# Design review: a nanobody against Thermocladium SRP19

The target was the signal recognition particle 19 kDa protein from Thermocladium.

Target sequence: MRGLMRRNRLIVWRVNLAAIPRRRGRAVPKNLAIKDPSLEEIANAMRRLGLEPETHPEKRYPSLWFDESVNGYVSAVKSEDVKRRRILIEIARIIKTSREAEARS

Starting nanobody, numbered sequentially along the chain: QVQLVESGGGLAQAGGSLRLSCAASGRTDIPSLMAWFRQPPGKEREFVAAGRVFSDRTYYADSVKGRFTISRDNAKNTVYLQMNSLKPEDTAVYYCAAQELVGGLGAEYFDYWGQGTQVTVSS

All structures here were computed, and the binding outcomes drawn from them are predictions rather than measurements.

## 1. Asp56Glu + Leu101Ile + Val102Tyr

In the binder's CDR2, Asp56 hydrogen-bonded to target Ser79. In CDR3, Leu101 lay against target Arg48 and Ile94, while Val102 touched target Gly50 and shared a backbone hydrogen bond with Arg48. Carrying these mutations, the binder was predicted to be greatly impaired relative to the starting design, which remained the baseline. Glu56 bonded to the target's Glu80 backbone instead, Tyr102 kept valine's contacts, and Ile101 lost target Ile94, possibly weakening hydrophobic packing.

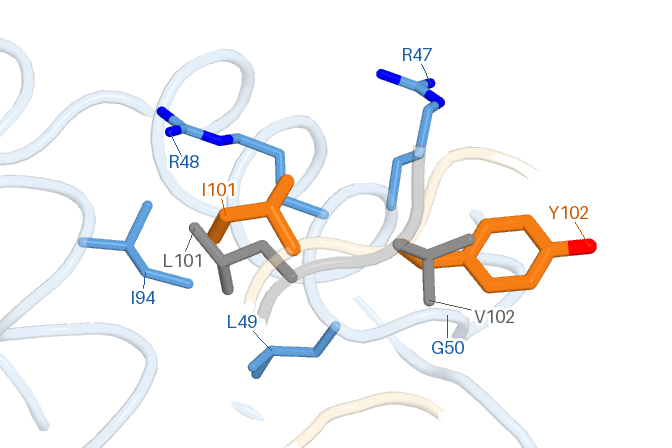
Val102Tyr and Leu101Ile near target Arg48, Gly50 and Ile94, with old side chains gray, new ones orange and target residues blue. In every panel, a dashed line is a polar contact in that particular model; the text goes by what most predictions agree on, which may be fewer bonds.

## 2. Arg52Leu + Phe54Gln + Val102Leu

Binder Arg52 hydrogen-bonded to the backbone of target Gly50, which binder Val102 also touched. Phe54, in CDR2, sat among target Leu49, Leu51, Val82 and Ile87, pairing backbones with Ser79. Compared with the baseline, the mutations produced far looser predicted binding. The variant could not be placed reliably, perhaps because polar glutamine suited that hydrophobic patch poorly.

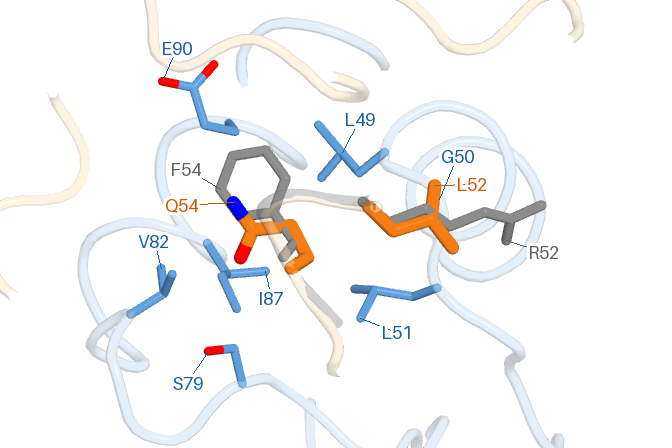
Phe54Gln and Arg52Leu, overlaid on the baseline pose, near target Leu49, Gly50, Leu51 and Ile87.

## 3. Val53Leu + Phe54Leu + Asp56Glu

Binder Val53 grazed target Ser79 and Val82, next to the binder's Phe54 on the hydrophobic patch and Asp56 on target Ser79. Versus the baseline, this variant was expected to be a much weaker binder. No dependable pose emerged. Leucine may have been too small to replace the ring, though the other mutations could have contributed.

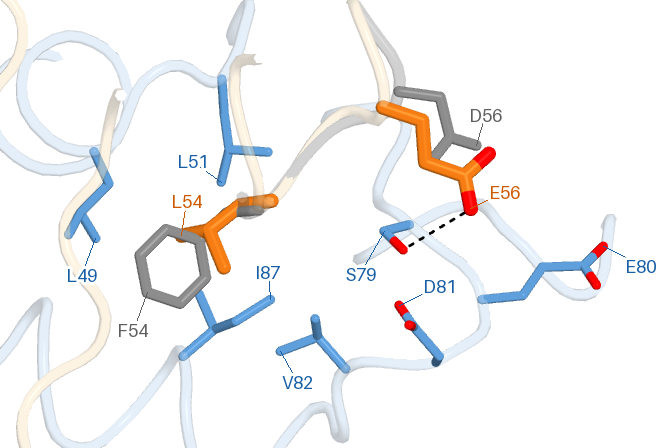
Phe54Leu and Asp56Glu near target Leu49, Leu51, Ser79 and Ile87.

## 4. Asp56Gln + Val102Trp

Binder Asp56 bonded to target Ser79, and binder Val102 met target Arg48 and Gly50. With both replaced, modeled binding was impaired relative to the baseline. Trp102 preserved valine's contacts, and binder Thr28 gained a backbone bond to target Arg93. However, neither Gln56 nor framework Arg72 hydrogen-bonded to target Ser79, and these losses may have gone uncompensated.

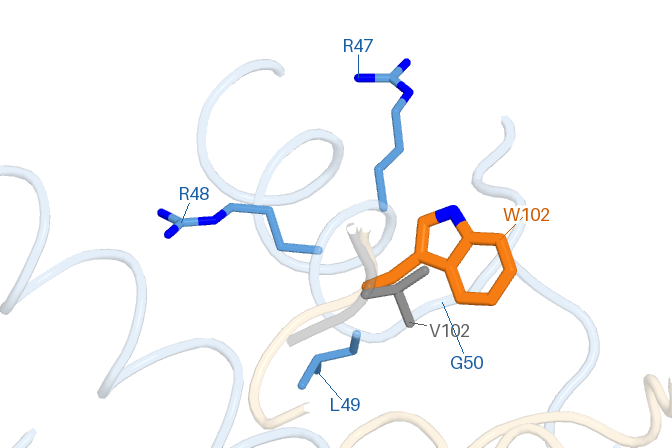
Val102Trp beside target Arg47 through Gly50.

## 5. Ser32Ala + Asp56Gly + Arg57Lys

Ser32, in CDR1, rested on target Leu49. In CDR2, Asp56 bonded to target Ser79 and Arg57 formed a salt bridge with target Glu52. The mutations produced tighter predicted binding than the baseline and were carried forward. Ala32 and Lys57 kept their predecessors' contacts. The binder's Gly56 and Arg72 made no hydrogen bond to target Ser79, but binder Ser55 now paired backbones with it. Glycine's flexibility may have allowed this, although no mutation was tested alone.

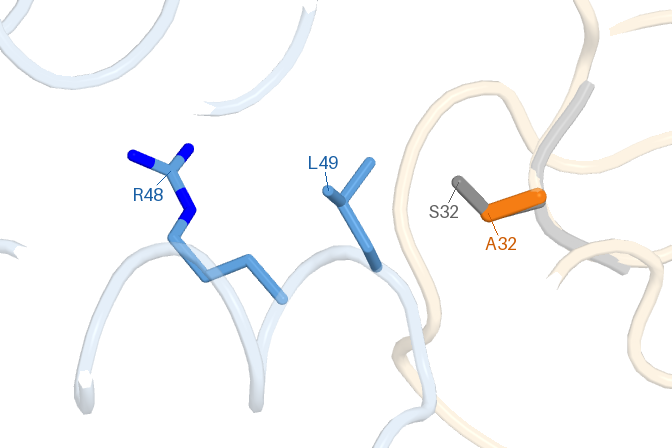
Ser32Ala beside target Arg48 and Leu49.

## 6. Asp29Gln + Tyr109Ser

Asp29, in CDR1, formed a salt bridge with target Arg93 but lay near the like-charged target Glu90. Tyr109, in CDR3, had no consistent contact. Versus the baseline, the variant was predicted to be the stronger binder, and it became the baseline. Gln29 only brushed those two target residues, and Ser109 also lacked a steady partner. Relief of charge repulsion plausibly outweighed the lost bridge.

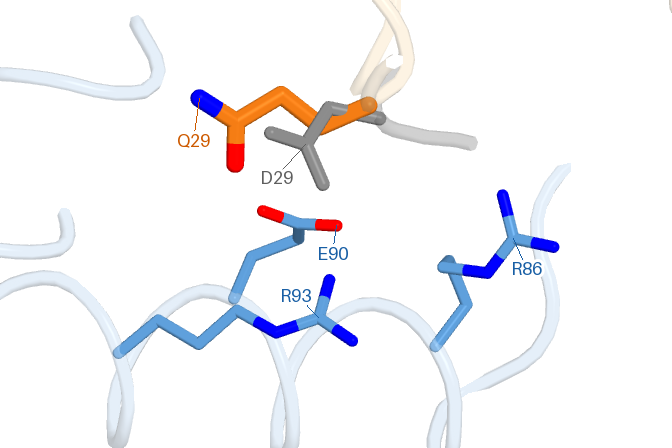
Asp29Gln near target Arg86, Glu90 and Arg93.

## 7. Ser55Tyr + Leu101Gln

Binder Ser55 paired backbones with target Ser79, and binder Leu101 touched target Arg48 and Ile94. Carrying these mutations, the binder was severely impaired in computed binding relative to the baseline. Gln101 kept both contacts. Tyr55 lay against target Glu52 and Val77 without the backbone bond, and binder Lys57 lost its salt bridge, suggesting that the ring crowded this edge.

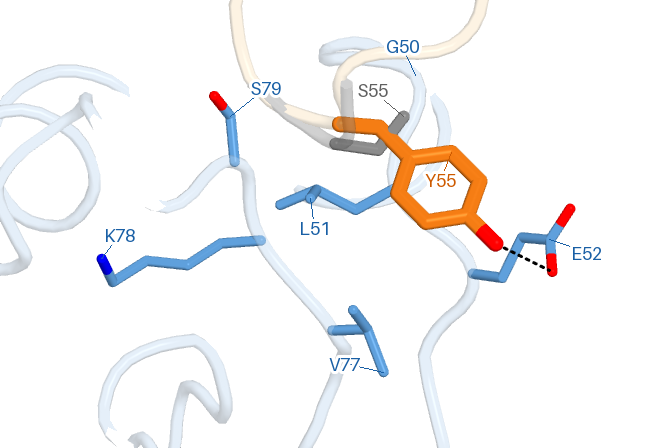
Ser55Tyr near target Glu52, Val77 and Ser79.

## 8. Leu101Tyr + Val102Ala

Together, binder Leu101 and Val102 covered target Arg48, Gly50 and Ile94. Replacing them produced predicted binding about equivalent to the baseline, which was retained. Tyr101 kept leucine's contacts, while Ala102 lost target Gly50 but held the backbone bond to Arg48. That bond needs no particular side chain, which may explain the tolerance.

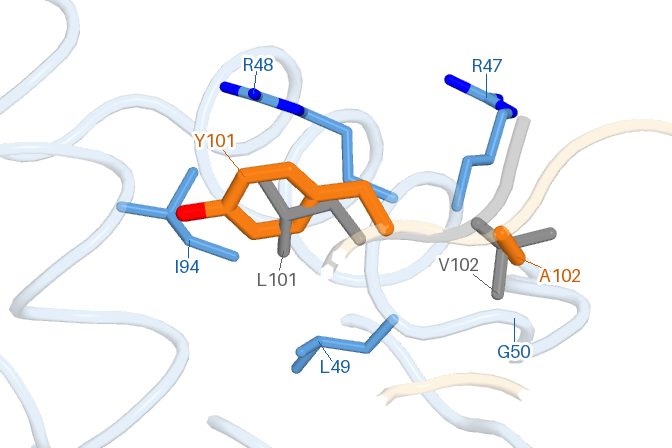
Val102Ala and Leu101Tyr near target Arg48, Gly50 and Ile94.

## 9. Gln29Glu + Arg52Ser + Ser55Asn

Binder Gln29 skimmed target Glu90 and Arg93, while binder Arg52 and Ser55 bonded to the target backbone at Gly50 and Ser79, respectively. Against the baseline, the variant was modeled as the weaker binder. Glu29 restored the bridge to target Arg93, and Asn55 took over the bond to target Gly50 and touched Leu51. Ser52 made little contact, and the pairing with target Ser79 vanished. Those losses, or the returning negative charge, may have been responsible.

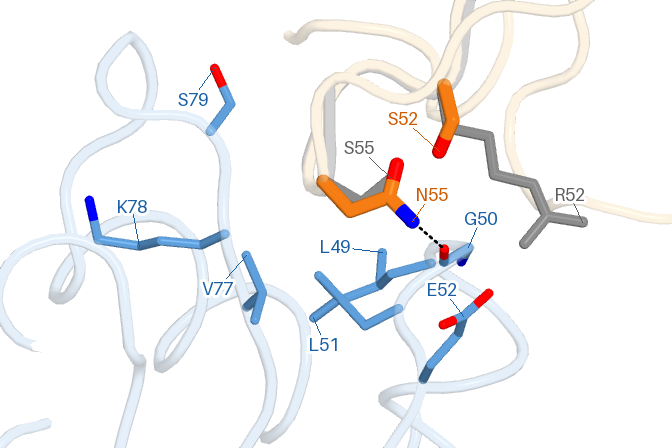
Ser55Asn and Arg52Ser near target Gly50, Leu51 and Ser79.

## 10. Met34Val + Val53Tyr

Met34, in CDR1, had no stable target contact, and binder Val53 scarcely reached target Ser79 and Val82. Carrying both mutations, the binder was improved in predicted binding over the baseline and replaced it. Tyr53 rested on target Val82, while framework Arg72 gained a salt bridge and Asn74 a hydrogen bond, both to target Asp81. The ring may have seated the binder better against this loop, though an indirect effect of Val34, still without a steady contact, remained possible.

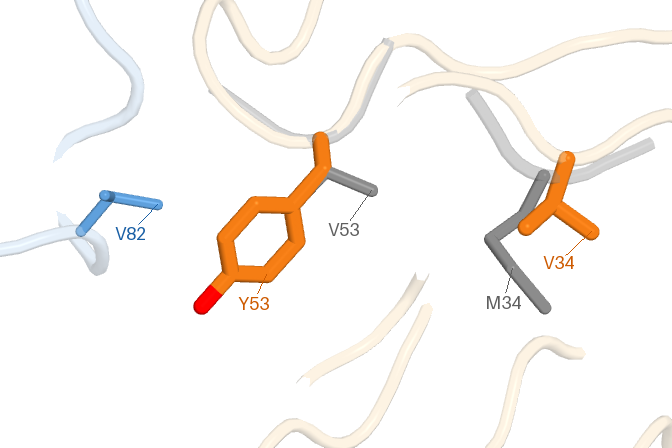
Val53Tyr and Met34Val, shown with target Val82.

## 11. Tyr53Val + Gly56Ser + Leu101His

In the new baseline, binder Tyr53, Gly56 and Leu101 met target Val82, Ser79 (faintly) and Arg48, respectively. The mutations produced looser computed binding by comparison. Ser56 hydrogen-bonded to target Ser79, and His101 bonded to target Arg48 and reached Ile94. Yet Val53 made little contact, and framework Arg72 and Asn74 lost bonds to target Asp81, supporting the idea that tyrosine had stabilized them.

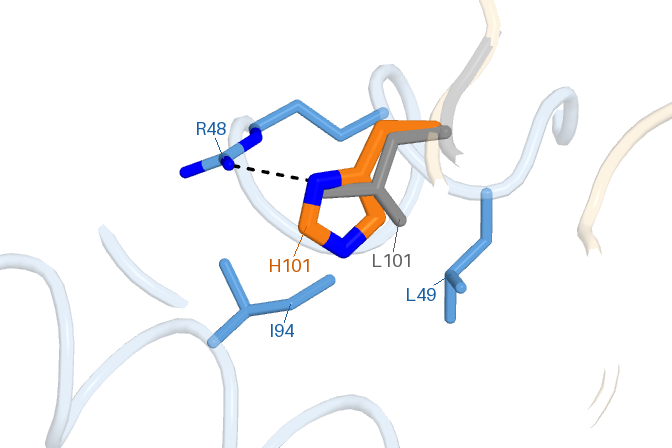
Leu101His near target Arg48, Leu49 and Ile94.

## 12. Tyr53Leu + Ser55Ala + Leu101Asn

Binder Ser55 by now bonded to the target backbone at both Gly50 and Ser79, while binder Tyr53 and Leu101 touched target Val82 and Arg48. Versus the baseline, the variant was predicted to be by far the weaker binder. Leu53 still reached target Val82, but Asn101 hardly met target Arg48. Ala55 touched target Leu51 and made neither bond, and binder Arg52 lost its bond to target Gly50. The serine hydroxyl may have organized this network.

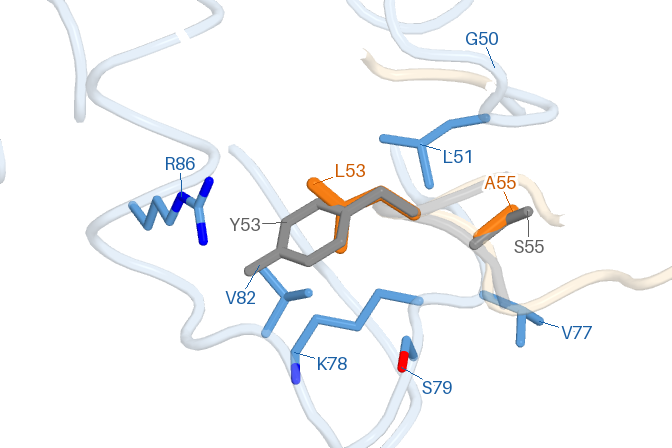
Ser55Ala and Tyr53Leu near target Gly50, Leu51, Ser79 and Val82.

## 13. Tyr53Trp + Gly56Ser + Lys57His

Binder Tyr53 lay on target Val82, binder Gly56 grazed target Ser79, and binder Lys57 paired with target Glu52. With these mutations, the binder was expected to be heavily impaired relative to the baseline. Trp53 and Ser56 made only glancing contacts, and His57 touched target Glu52 without a salt bridge. Histidine's usual lack of charge and a poor fit of the larger tryptophan were plausible causes.

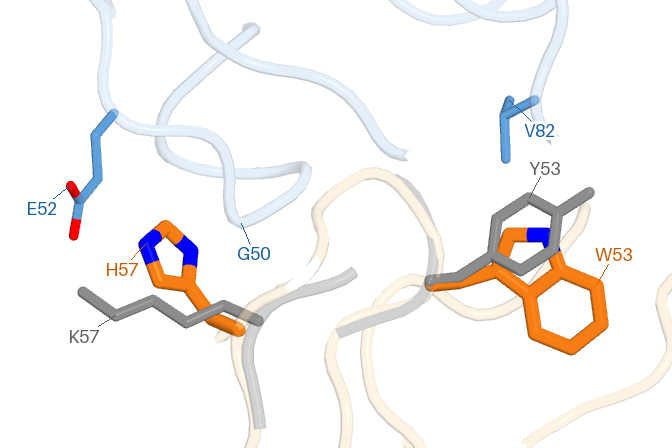
Tyr53Trp and Lys57His near target Gly50, Glu52 and Val82.

## 14. Tyr53Met + Ser55Tyr

Binder Tyr53 covered target Val82, and binder Ser55 held target Gly50 and Ser79. Compared with the baseline, the mutations gave looser modeled binding. Tyr55 kept the backbone pairing, bonded to target Arg7 and Glu52, and touched target Leu51 and Val77. Met53 made little contact, however, and binder Lys57 and Asn74 lost bonds to target Glu52 and Asp81. As in step 7, Tyr55 seemed to displace a useful salt bridge.

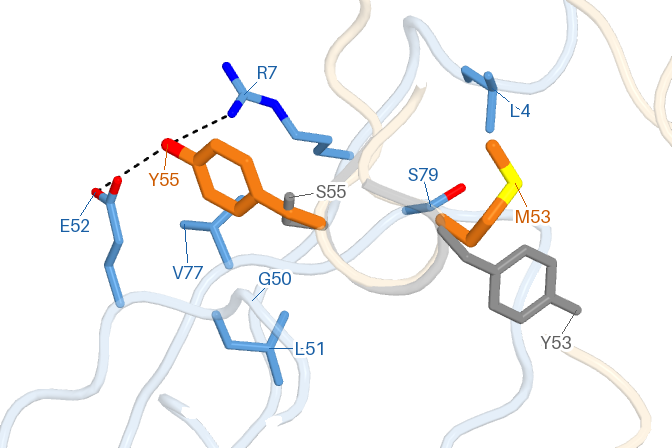
Ser55Tyr and Tyr53Met near target Arg7, Glu52, Val77 and Val82.

## 15. Gln29Asp + Phe54Arg

In this baseline, binder Gln29 hydrogen-bonded to target Arg86 and Glu90, and binder Phe54 touched target Glu90 as well as the hydrophobic patch. Against it, the variant was computed to be a much weaker binder. Its placement was too uncertain to assign contacts. A charge on the nonpolar patch and an acid near target Glu90 could both have been costly.

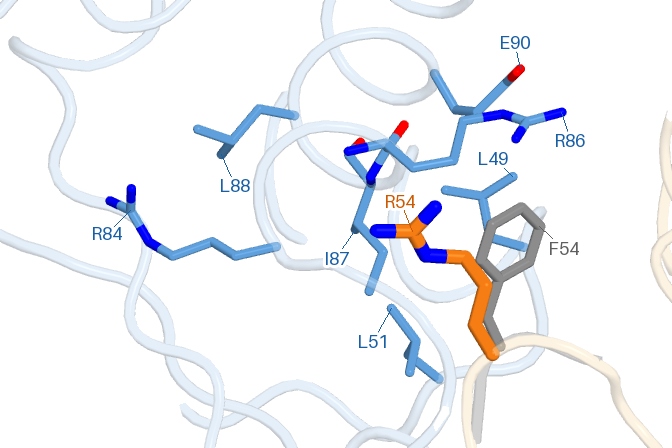
Phe54Arg, overlaid on the baseline pose, near target Leu49, Leu51, Ile87 and Glu90.

## 16. Tyr53Arg + Gly56Glu

Binder Tyr53 rested on target Val82, and binder Gly56 lay at the edge of target Ser79. Carrying these mutations, the binder was sharply impaired in predicted binding relative to the baseline. Arg53 approached target Arg86, and Glu56 approached target Asp81, suggesting like-charge repulsion at both sites. Binder Ser55 also lost its bond to target Gly50.

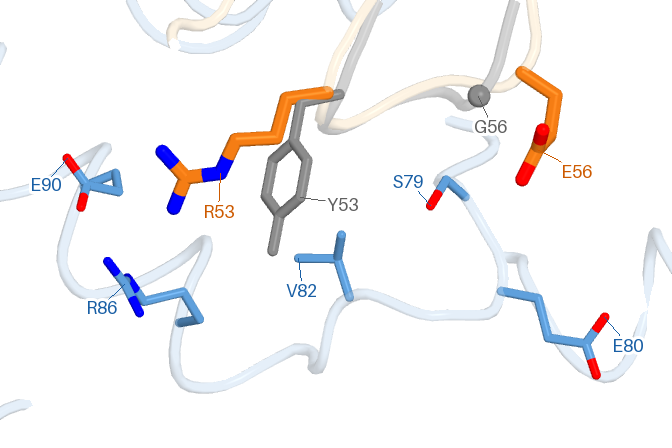
Tyr53Arg and Gly56Glu near target Ser79, Val82 and Arg86.

## 17. Gln29Trp + Phe54Met

Binder Gln29 bonded to target Arg86 and Glu90, and binder Phe54 spanned the hydrophobic patch. The mutations produced far looser predicted binding than the baseline. Trp29 found no lasting partner, Met54 kept most of the ring's contacts but missed target Val82, and binder Ser55 lost its bond to target Gly50. Fewer hydrogen bonds and thinner packing probably both contributed.

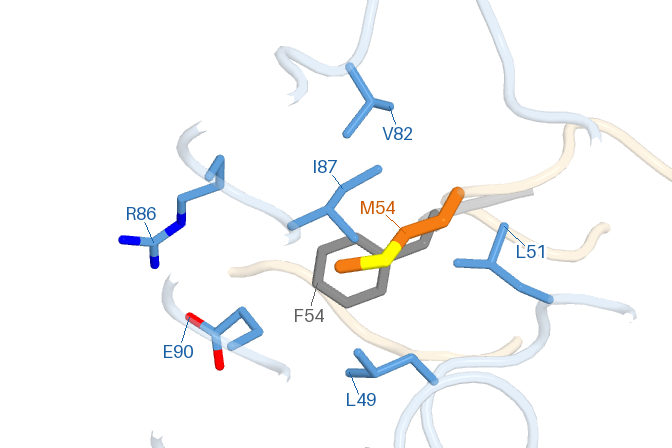
Phe54Met among target Leu49, Leu51, Val82 and Ile87.

## 18. Leu101Pro + Val102Ile

Binder Leu101 lay against target Arg48, while binder Val102 bonded to its backbone and touched target Gly50. Versus the baseline, the variant was expected to bind much more weakly. Both contacts with target Arg48 survived, but Ile102 no longer packed against target Gly50, and binder Ser55 lost its bond there. These modest changes did not explain so large a drop, though proline may have strained CDR3.

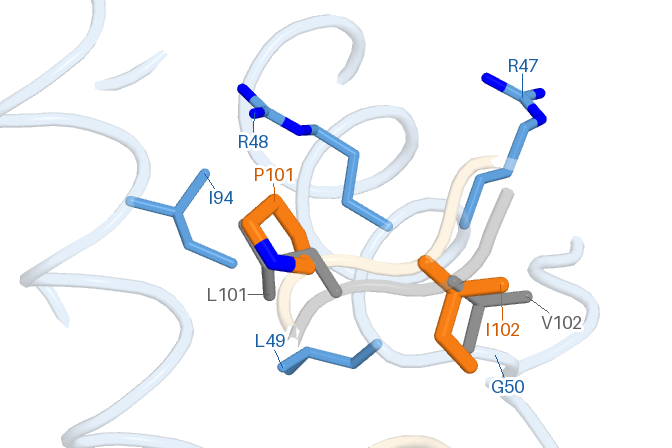
Val102Ile and Leu101Pro near target Arg48, Gly50 and Ile94.

## The final design and what the target wants

The best design came from step 10 and was predicted to bind far better than the start. It carried Asp29Gln + Ser32Ala + Met34Val + Val53Tyr + Asp56Gly + Arg57Lys + Tyr109Ser.

Final sequence: QVQLVESGGGLAQAGGSLRLSCAASGRTQIPALVAWFRQPPGKEREFVAAGRYFSGKTYYADSVKGRFTISRDNAKNTVYLQMNSLKPEDTAVYYCAAQELVGGLGAESFDYWGQGTQVTVSS

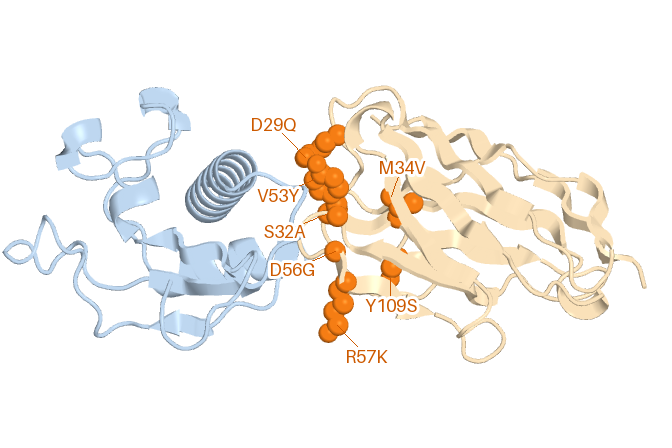
The final complex, with the target pale blue, the binder pale orange and side chains that differ from the start as orange spheres.

The predictions favored an interface centered on the binder's CDR2, with Phe54 on target Leu49, Leu51, Val82 and Ile87, and binder Tyr53 on target Val82. Around these rings, they favored the binder's Arg52 and small, polar Ser55 for bonds to the target backbone, glycine at 56, and a positive charge at 57 facing target Glu52. Further out, neutral binder Gln29 suited the mixed charges of target Arg86 and Glu90, and framework Arg72 and Asn74 engaged target Asp81. Binder positions 101 and 102 held target Arg48 through packing and a backbone bond, about equally well as leucine and valine or as tyrosine and alanine.

The predictions disfavored binders that replaced Phe54, Tyr53 or Ser55, lost the bridge to target Glu52, brought like charges together, or put proline at 101. Extra hydrogen bonds did not rescue variants that gave up established contacts. Because every step combined mutations, these preferences for single positions remain inferences.